# Side-chain replacements in a minibinder against a nuclear transport factor 2 family protein

The target was a nuclear transport factor 2 family protein from a Gammaproteobacteria bacterium. Its site combined a short helix and largely hydrophobic strand surfaces, bordered by charged and polar loops.

Target sequence: MKKLLLTLLFCVTPFSSGVFADEADEKAAVVEVVRLFFEAMTSKDVEQSRALMTPDGILYGYRETDAGLQIVRPTHTSYLEGLAGRENELIERFWDPKVLLHDRMAVVWTPYDLFIDGEFSHCGIDNFNLLKTDEGWKITGIVFSMEPDGCAASPLGPLQK

Starting minibinder, 89 residues: MKKKINPLALFVFFFMQMPMPKNEEEAEKFYQYFKKSVEKNGLDIKDVLQELYDYYVNGTADGNAPIKKEFAQLLVKQLLDAAKRDEKQ

Predicted structure:
């Protein structure tokens, strides 16, 4: 009873507004991590990419092929080592991300497409798992599809330039 | 040594981003992208392909490998064939 009354007295102030803004701010922060991860892939900024990820984790991808299910699952370390050596321009775009947020955990589920040297490579779904650490939100792992065919047109339109 | 590129990690990164080649034309495209990255990092494409062959075809790549052995073997053999064509030029 007294705790609620004291909270209400303080909640006439910005504290109540801060509670609602905190959730929206956290969802935006999580999406920003995803955006920076793709930016780091394009710029080949390995240290930025490393800073957005936990030290342990796996990217877990799949393709359906005539020869069966292909799975590729580099660790975060292996991903970063591969990025360091990749010379081609990589542009990964995403749209309409869906965010699930619960305390220190989040999910970002988003359609994406990837272009290599300006040529379409594939589309798919990226599913990011994130954990809020003392250093901020970090990607703990990614599950994704790689679909070279059957892609719906991106609402972003064709790659410009 | 400031920068030491791991050829196995680079190969996996390429596999993650490019479709498995369905024919010789696609294998040539994959090979040229891969060769460019290998050589720009100061490595010899033939040495790198030998290391991949040793790991995936002759080696002990198992269920913990980041690419299933069957698919990795097929791709490595396609890249070796492309490298042989490249030597003839």
């Amino acid at each position: 009873m007294k705790k609620l009354l004291l909270t209400l007295l303080f909640c006439v102030t910005p504290f109540s507004s801060g509670v609602f803004a905190d959730e929206a701010d956290e969802k935006a922060a999580v999406v920003e991590v995803v955006r920076l991860f793709f930016e780091a892939m394009t710029s080949k900024d390995v240290e930025q990419s490393r800073a957005l990820m936990t030290p342990d984790g796996i990217l877990y991808g799949y393709r359906e092929t005539d020869a069966g299910l292909q799975i590729v699952r580099p660790t975060h370390t292996s991903y970063l080592e591969g990025l360091a050596g990749r010379e081609n321009e990589l542009i990964e775009r995403f749209w309409d991300p869906k965010v699930l947020l619960h305390d220190r955990m989040a999910v970002v589920w988003t359609p994406y497409d990837l272009f290599i040297d300006g040529e379409f490579s594939h589309c798919g779904i990226d599913n990011f798992n994130l954990l809020k650490t003392d250093e901020g939100w970090k990607i703990t792992g990614i599950v994704f599809s790689m679909e070279p065919d059957g892609c719906a047109a991106s609402p972003l339109g064709p790659l410009q330039k | 040594m400031k920068k030491k590129i791991n050829p196995l990690a680079l190969f996996v990164f390429f596999f993650m981003q490019m479709p498995m080649p369905k024919n010789e034309e696609e294998a040539e495209k994959f090979y040229q992208y891969f060769k460019k990255s290998v050589e720009k990092n100061g490595l010899d494409i033939k040495d790198v392909l030998q290391e991949l062959y040793d790991y995936y075809v002759n080696g002990t790549a198992d269920g913990n490998a980041p690419i299933k052995k069957e698919f990795a073997q097929l791709l490595v053999k396609q890249l070796l064939d492309a490298a042989k064509r490249d030597e003839k030029q």

All structures and outcomes were computed rather than measured, with each effect inferred by comparing predicted interfaces. Every step altered the parent sequence, meaning the best design up to that point. Residues belong to the binder unless identified as the target's.

## 1. N6H+K29D

According to the structural model, N6H+K29D decreased binding. In the loop before helix 1, H6 still touched target E81 but lacked the asparagine's hydrogen bond. In helix 2, D29 abandoned the lysine's salt bridge to target E119. Either the missing hydrogen bond or the charge reversal could have been responsible.

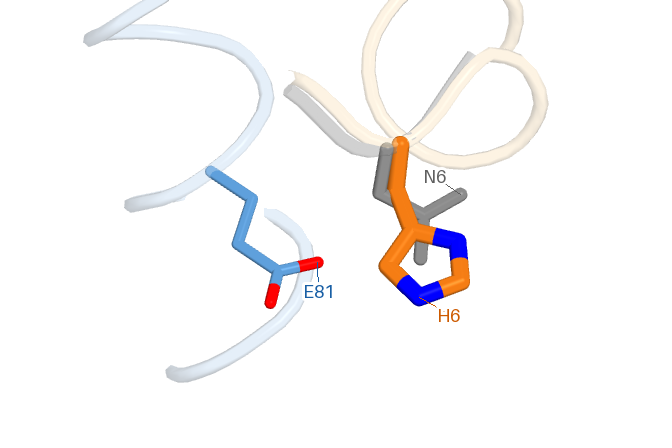
N6H beside target E81, with the old side chain gray, the new one orange and the target's residues blue. The close-ups each come from a single predicted structure, whose polar contacts are dashed; the description keeps to bonds found in a majority of the models.

## 2. L10I+K29E

Against the target, L10I+K29E was predicted to perform worse than the parent sequence. I10 preserved the helix 1 contact with target G85, but E29 found no stable partner, and N6 lost its hold on target E81. An acid at position 29 probably suited the neighborhood of target E119 poorly.

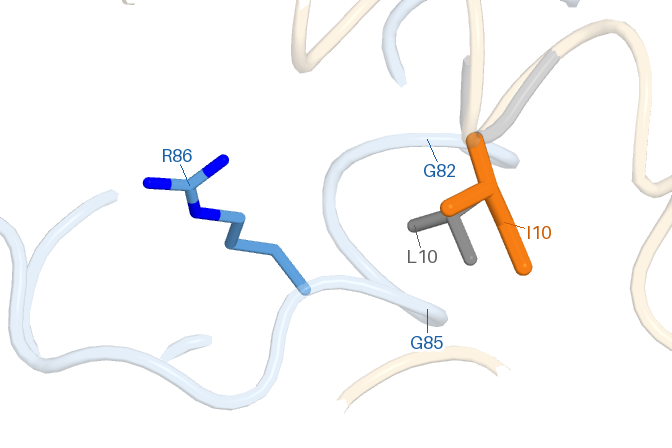
L10I with target G82, G85 and R86.

## 3. K36R+F71D

With K36R+F71D, the modelled binder was likely far tighter, and it became the parent sequence. In helix 2, K36 had only grazed target E87 and N88, whereas R36 formed a salt bridge with target D117. In helix 4, D71 kept the phenylalanine's contact with target Q70 but not with target L69, while I67 settled against target V72. The new charge pair plausibly helped, although the contributions of the replacements could not be separated.

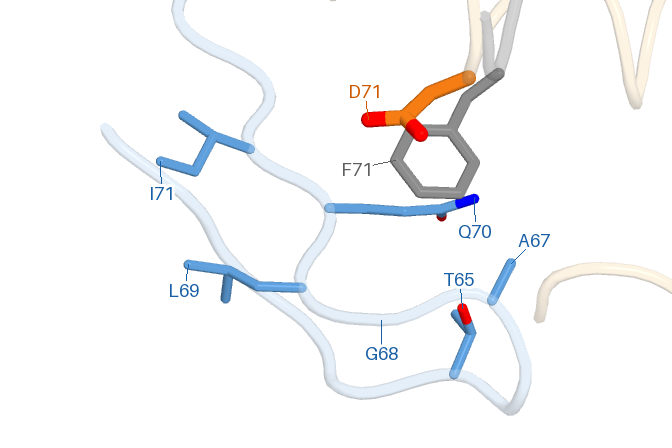
F71D with target T65, A67, G68, L69, Q70 and I71.

## 4. L10Y+M18A

The predicted affinity conferred by L10Y+M18A fell far below that of the parent sequence. Y10 gained a hydrogen bond to the backbone of target G85 and contact with target R86. In the loop after helix 1, however, A18 lost the methionine's packing against target I116 and its backbone hydrogen bond to target R63. The salt bridges of K29 and R36 also disappeared, suggesting a disturbance that reached helix 2.

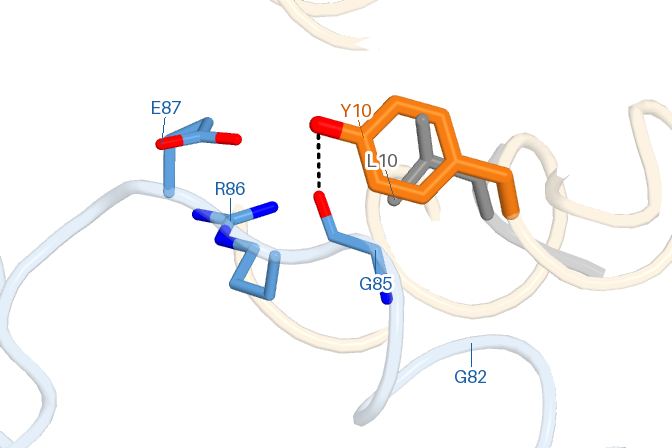
L10Y with target G82, G85, R86 and E87.

## 5. N6H+D71N

In the structural model, N6H+D71N weakened binding. H6 again lacked the hydrogen bond to target E81, while N71 rested against target Q70 as the aspartate had. The visible loss lay at position 6, but a cost from neutralizing position 71 could not be excluded.

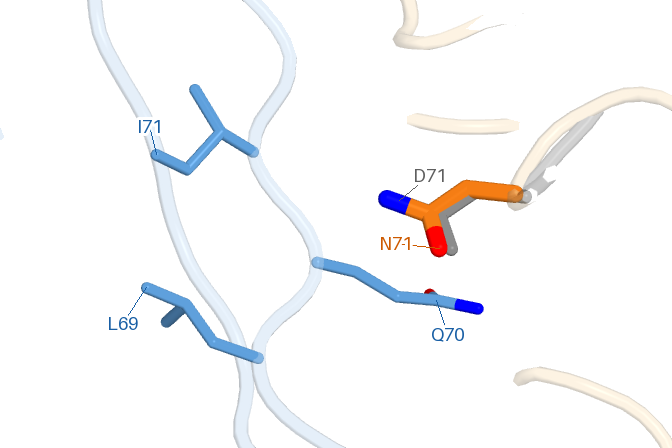
D71N with target L69, Q70 and I71.

## 6. K29R+S37A

The K29R+S37A variant was predicted to perform on par with the parent sequence, which was retained. R29 only brushed target E119, and A37 touched target E87 without the serine's hydrogen bond to its backbone. Neither bond appeared essential, so any earlier penalty at position 29 more likely reflected the negative charge than the missing salt bridge.

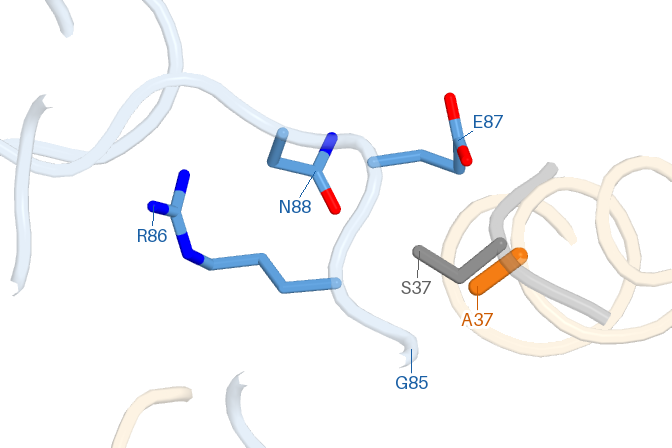
S37A with target G85, R86, E87 and N88.

## 7. M16T+K22Y

M16T+K22Y gave a binder expected to be far looser than the parent sequence. M16, in helix 1, had lain against a hydrophobic patch of target V72, P74, Y79 and F144, and the shorter threonine reached neither aromatic ring. In the following loop, Y22 traded a salt bridge with target D149 for a glancing contact with target T65. Both losses may have mattered.

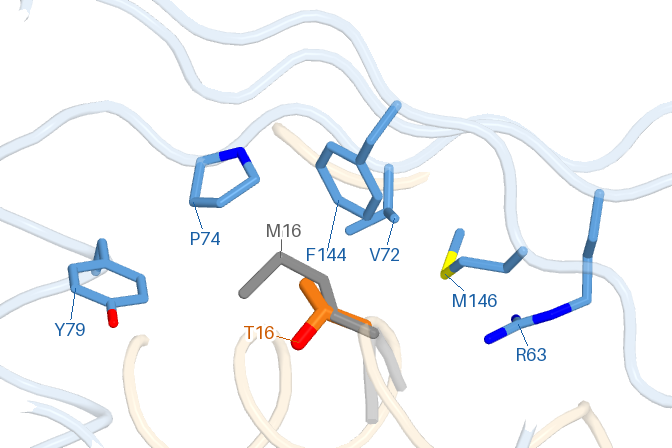
M16T with target R63, V72, P74, Y79, F144 and M146.

## 8. A9K+V12T

The computed affinity of A9K+V12T trailed that of the parent sequence. In helix 1, K9 added a salt bridge to target E81, but N6 lost contact with that glutamate, suggesting competition for it. T12 still lay against target P74, though its hydroxyl was probably a poorer match for that nonpolar ring than valine's methyl group.

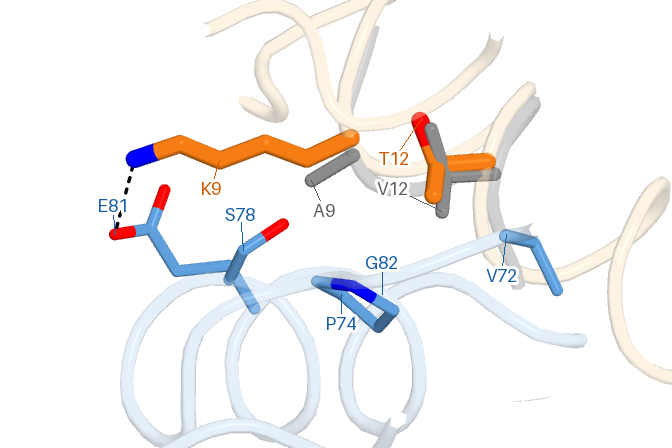
A9K+V12T with target V72, P74, S78, E81 and G82.

## 9. Q17N+I67V

According to the model, Q17N+I67V left binding essentially unaffected, and the pair was not adopted. At the end of helix 1, the shorter N17 kept a backbone hydrogen bond to target S121 but lost contact with target L114 and H122. V67 still touched target V72. New contacts, including a backbone hydrogen bond between M16 and target R63, may have compensated.

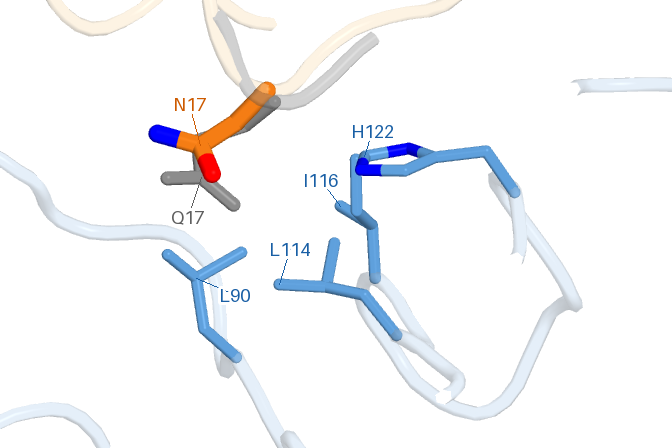
Q17N with target L90, L114, I116 and H122.

## 10. F13H+Y33K

Against the target, F13H+Y33K was predicted to outperform the parent sequence, and it took that role. In helix 1, H13 retained the phenylalanine's packing against target Y79, G82, L83 and R86, though not target L90. Both H13 and Q17 gained hydrogen bonds to target R86. In helix 2, K33 exchanged the tyrosine's contact with target N88 for a salt bridge to target D117. A ring able to hydrogen bond and a cation facing an acidic loop were both plausible contributors.

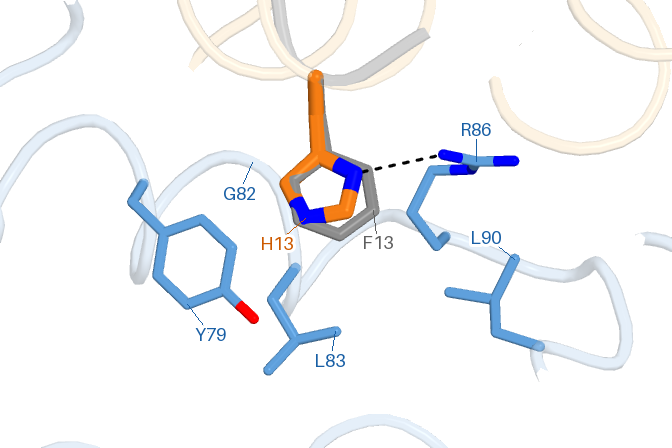
F13H with target Y79, G82, L83, R86 and L90.

## 11. R36K+A61V

With R36K+A61V, modelled binding was likely on par with that of the parent sequence, which stayed in place. R36 had by now ceded target D117 to K33, and either arginine or lysine at position 36 merely skimmed target E87. Loop position 61 made no lasting contact before or after replacement.

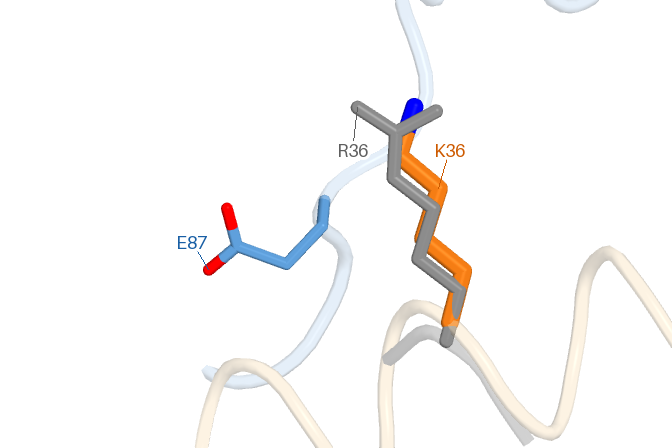
R36K with target E87.

## 12. A9L+Q17I

The affinity predicted for A9L+Q17I fell short of that of the parent sequence. L9 added contact with target S78, but N6 lost its hydrogen bond to target E81, as it had when position 9 was enlarged before. I17 kept the backbone bonds and shifted its packing from target L90 to target I116, but could not hydrogen bond to target R86. The added nonpolar contact apparently failed to repay these polar losses.

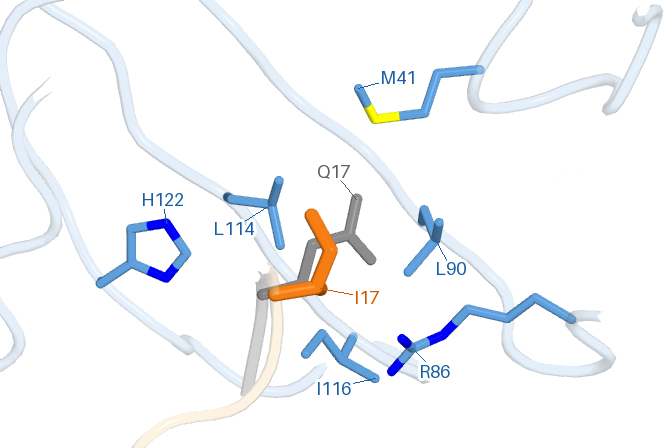
Q17I with target M41, R86, L90, L114, I116 and H122.

## 13. F14Y+K33E

The structural model indicated that F14Y+K33E reduced binding. Y14, in helix 1, added hydrogen bonds to target R86 and N88. E33 also bonded to target N88, but placed a negative charge beside target D117, where the salt bridge had been. Repulsion was a likely cause, perhaps compounded by lost packing at M18 and P19.

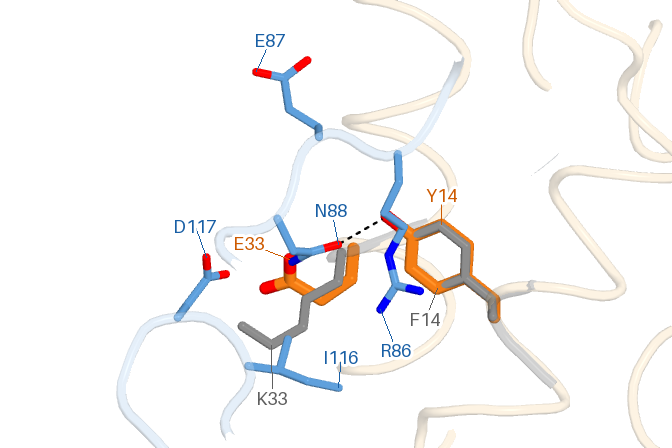
F14Y+K33E with target R86, E87, N88, I116 and D117.

## 14. S37A+P66E

The S37A+P66E variant performed about as well as the parent sequence in the prediction and was not carried forward. A37 again gave up the hydrogen bond to target E87. Loop residue E66 preserved the backbone pairing with target R73 and added hydrogen bonds to target S78 and the backbone of target T75. These gains and losses either cancelled or counted for little.

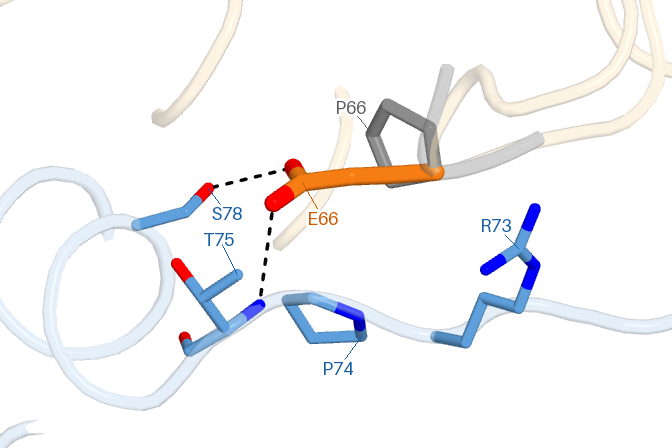
P66E with target R73, P74, T75 and S78.

## 15. M18Y+N64Y

M18Y+N64Y produced a binder computed to be far looser than the parent sequence. Y18 kept contact with target I116 and gained a backbone hydrogen bond to target R63. Loop residue Y64 engaged target I58, R73 and T75, where the asparagine had scarcely touched the surface. Meanwhile, Q17 lost target L90 and H122, and P19 lost target S121. The bulky rings may have displaced the end of helix 1, but the contacts did not explain so large a decline.

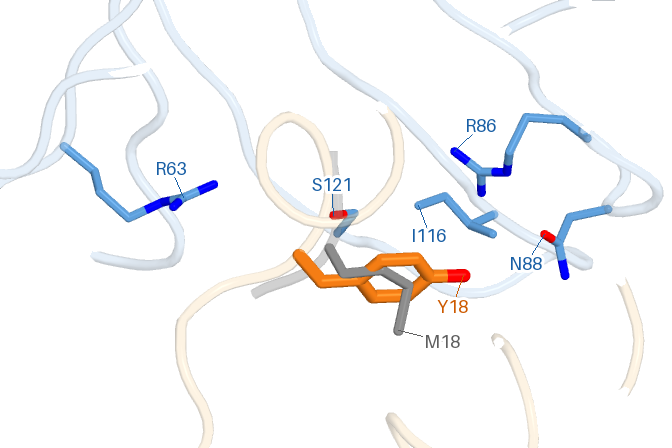
M18Y with target R63, R86, N88, I116 and S121.

## 16. V12W+N41S

The expected affinity of V12W+N41S roughly equalled that of the parent sequence, which was kept. W12 leaned on target S78 instead of target P74. In helix 2, S41 lost the asparagine's hydrogen bond to the backbone of target G85. Both positions seemed tolerant, unless opposing effects had cancelled.

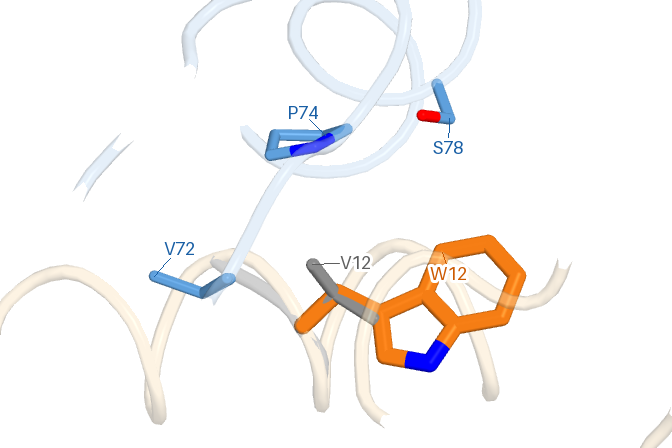
V12W with target V72, P74 and S78.

## The resulting design and the target's preferences

The best design arose in step 10 and carried F13H+Y33K+K36R+F71D. It was predicted to bind far better than the starting sequence, with a confidently modelled interface.

Final sequence: MKKKINPLALFVHFFMQMPMPKNEEEAEKFYQKFKRSVEKNGLDIKDVLQELYDYYVNGTADGNAPIKKEDAQLLVKQLLDAAKRDEKQ

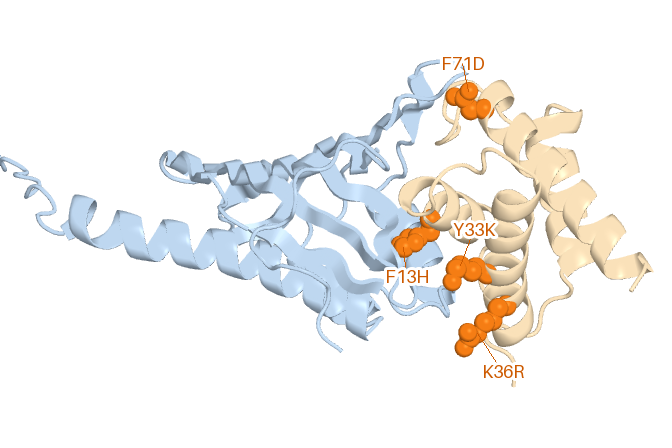
The whole final complex, with the target pale blue, the binder pale orange and the side chains that differ from the start as orange spheres.

Because replacements came in pairs, preferences at single positions remained inferences. The predictions favored an interface centered on helix 1 and its following loop: a hydrogen-bonding ring at position 13 beside target R86, a long hydrophobic side chain at 16 reaching target Y79 and F144, an amide at 17, and methionine at 18 against target I116. Around this core, they favored N6 bonded to target E81, a small residue at 9, and positive charges at 22, 29 and 33 facing target D149, E119 and D117, respectively. D71 beside target Q70 was favored together with R36, although lysine later served about as well at 36.

Positions 37, 41, 61, 66 and 67 tolerated the replacements tried. The predictions disfavored variants with acids at 29 or 33, larger residues at 9, a shortened side chain at 16, or alanine or tyrosine at 18. Extra contacts often brought no predicted benefit when established ones were lost alongside them.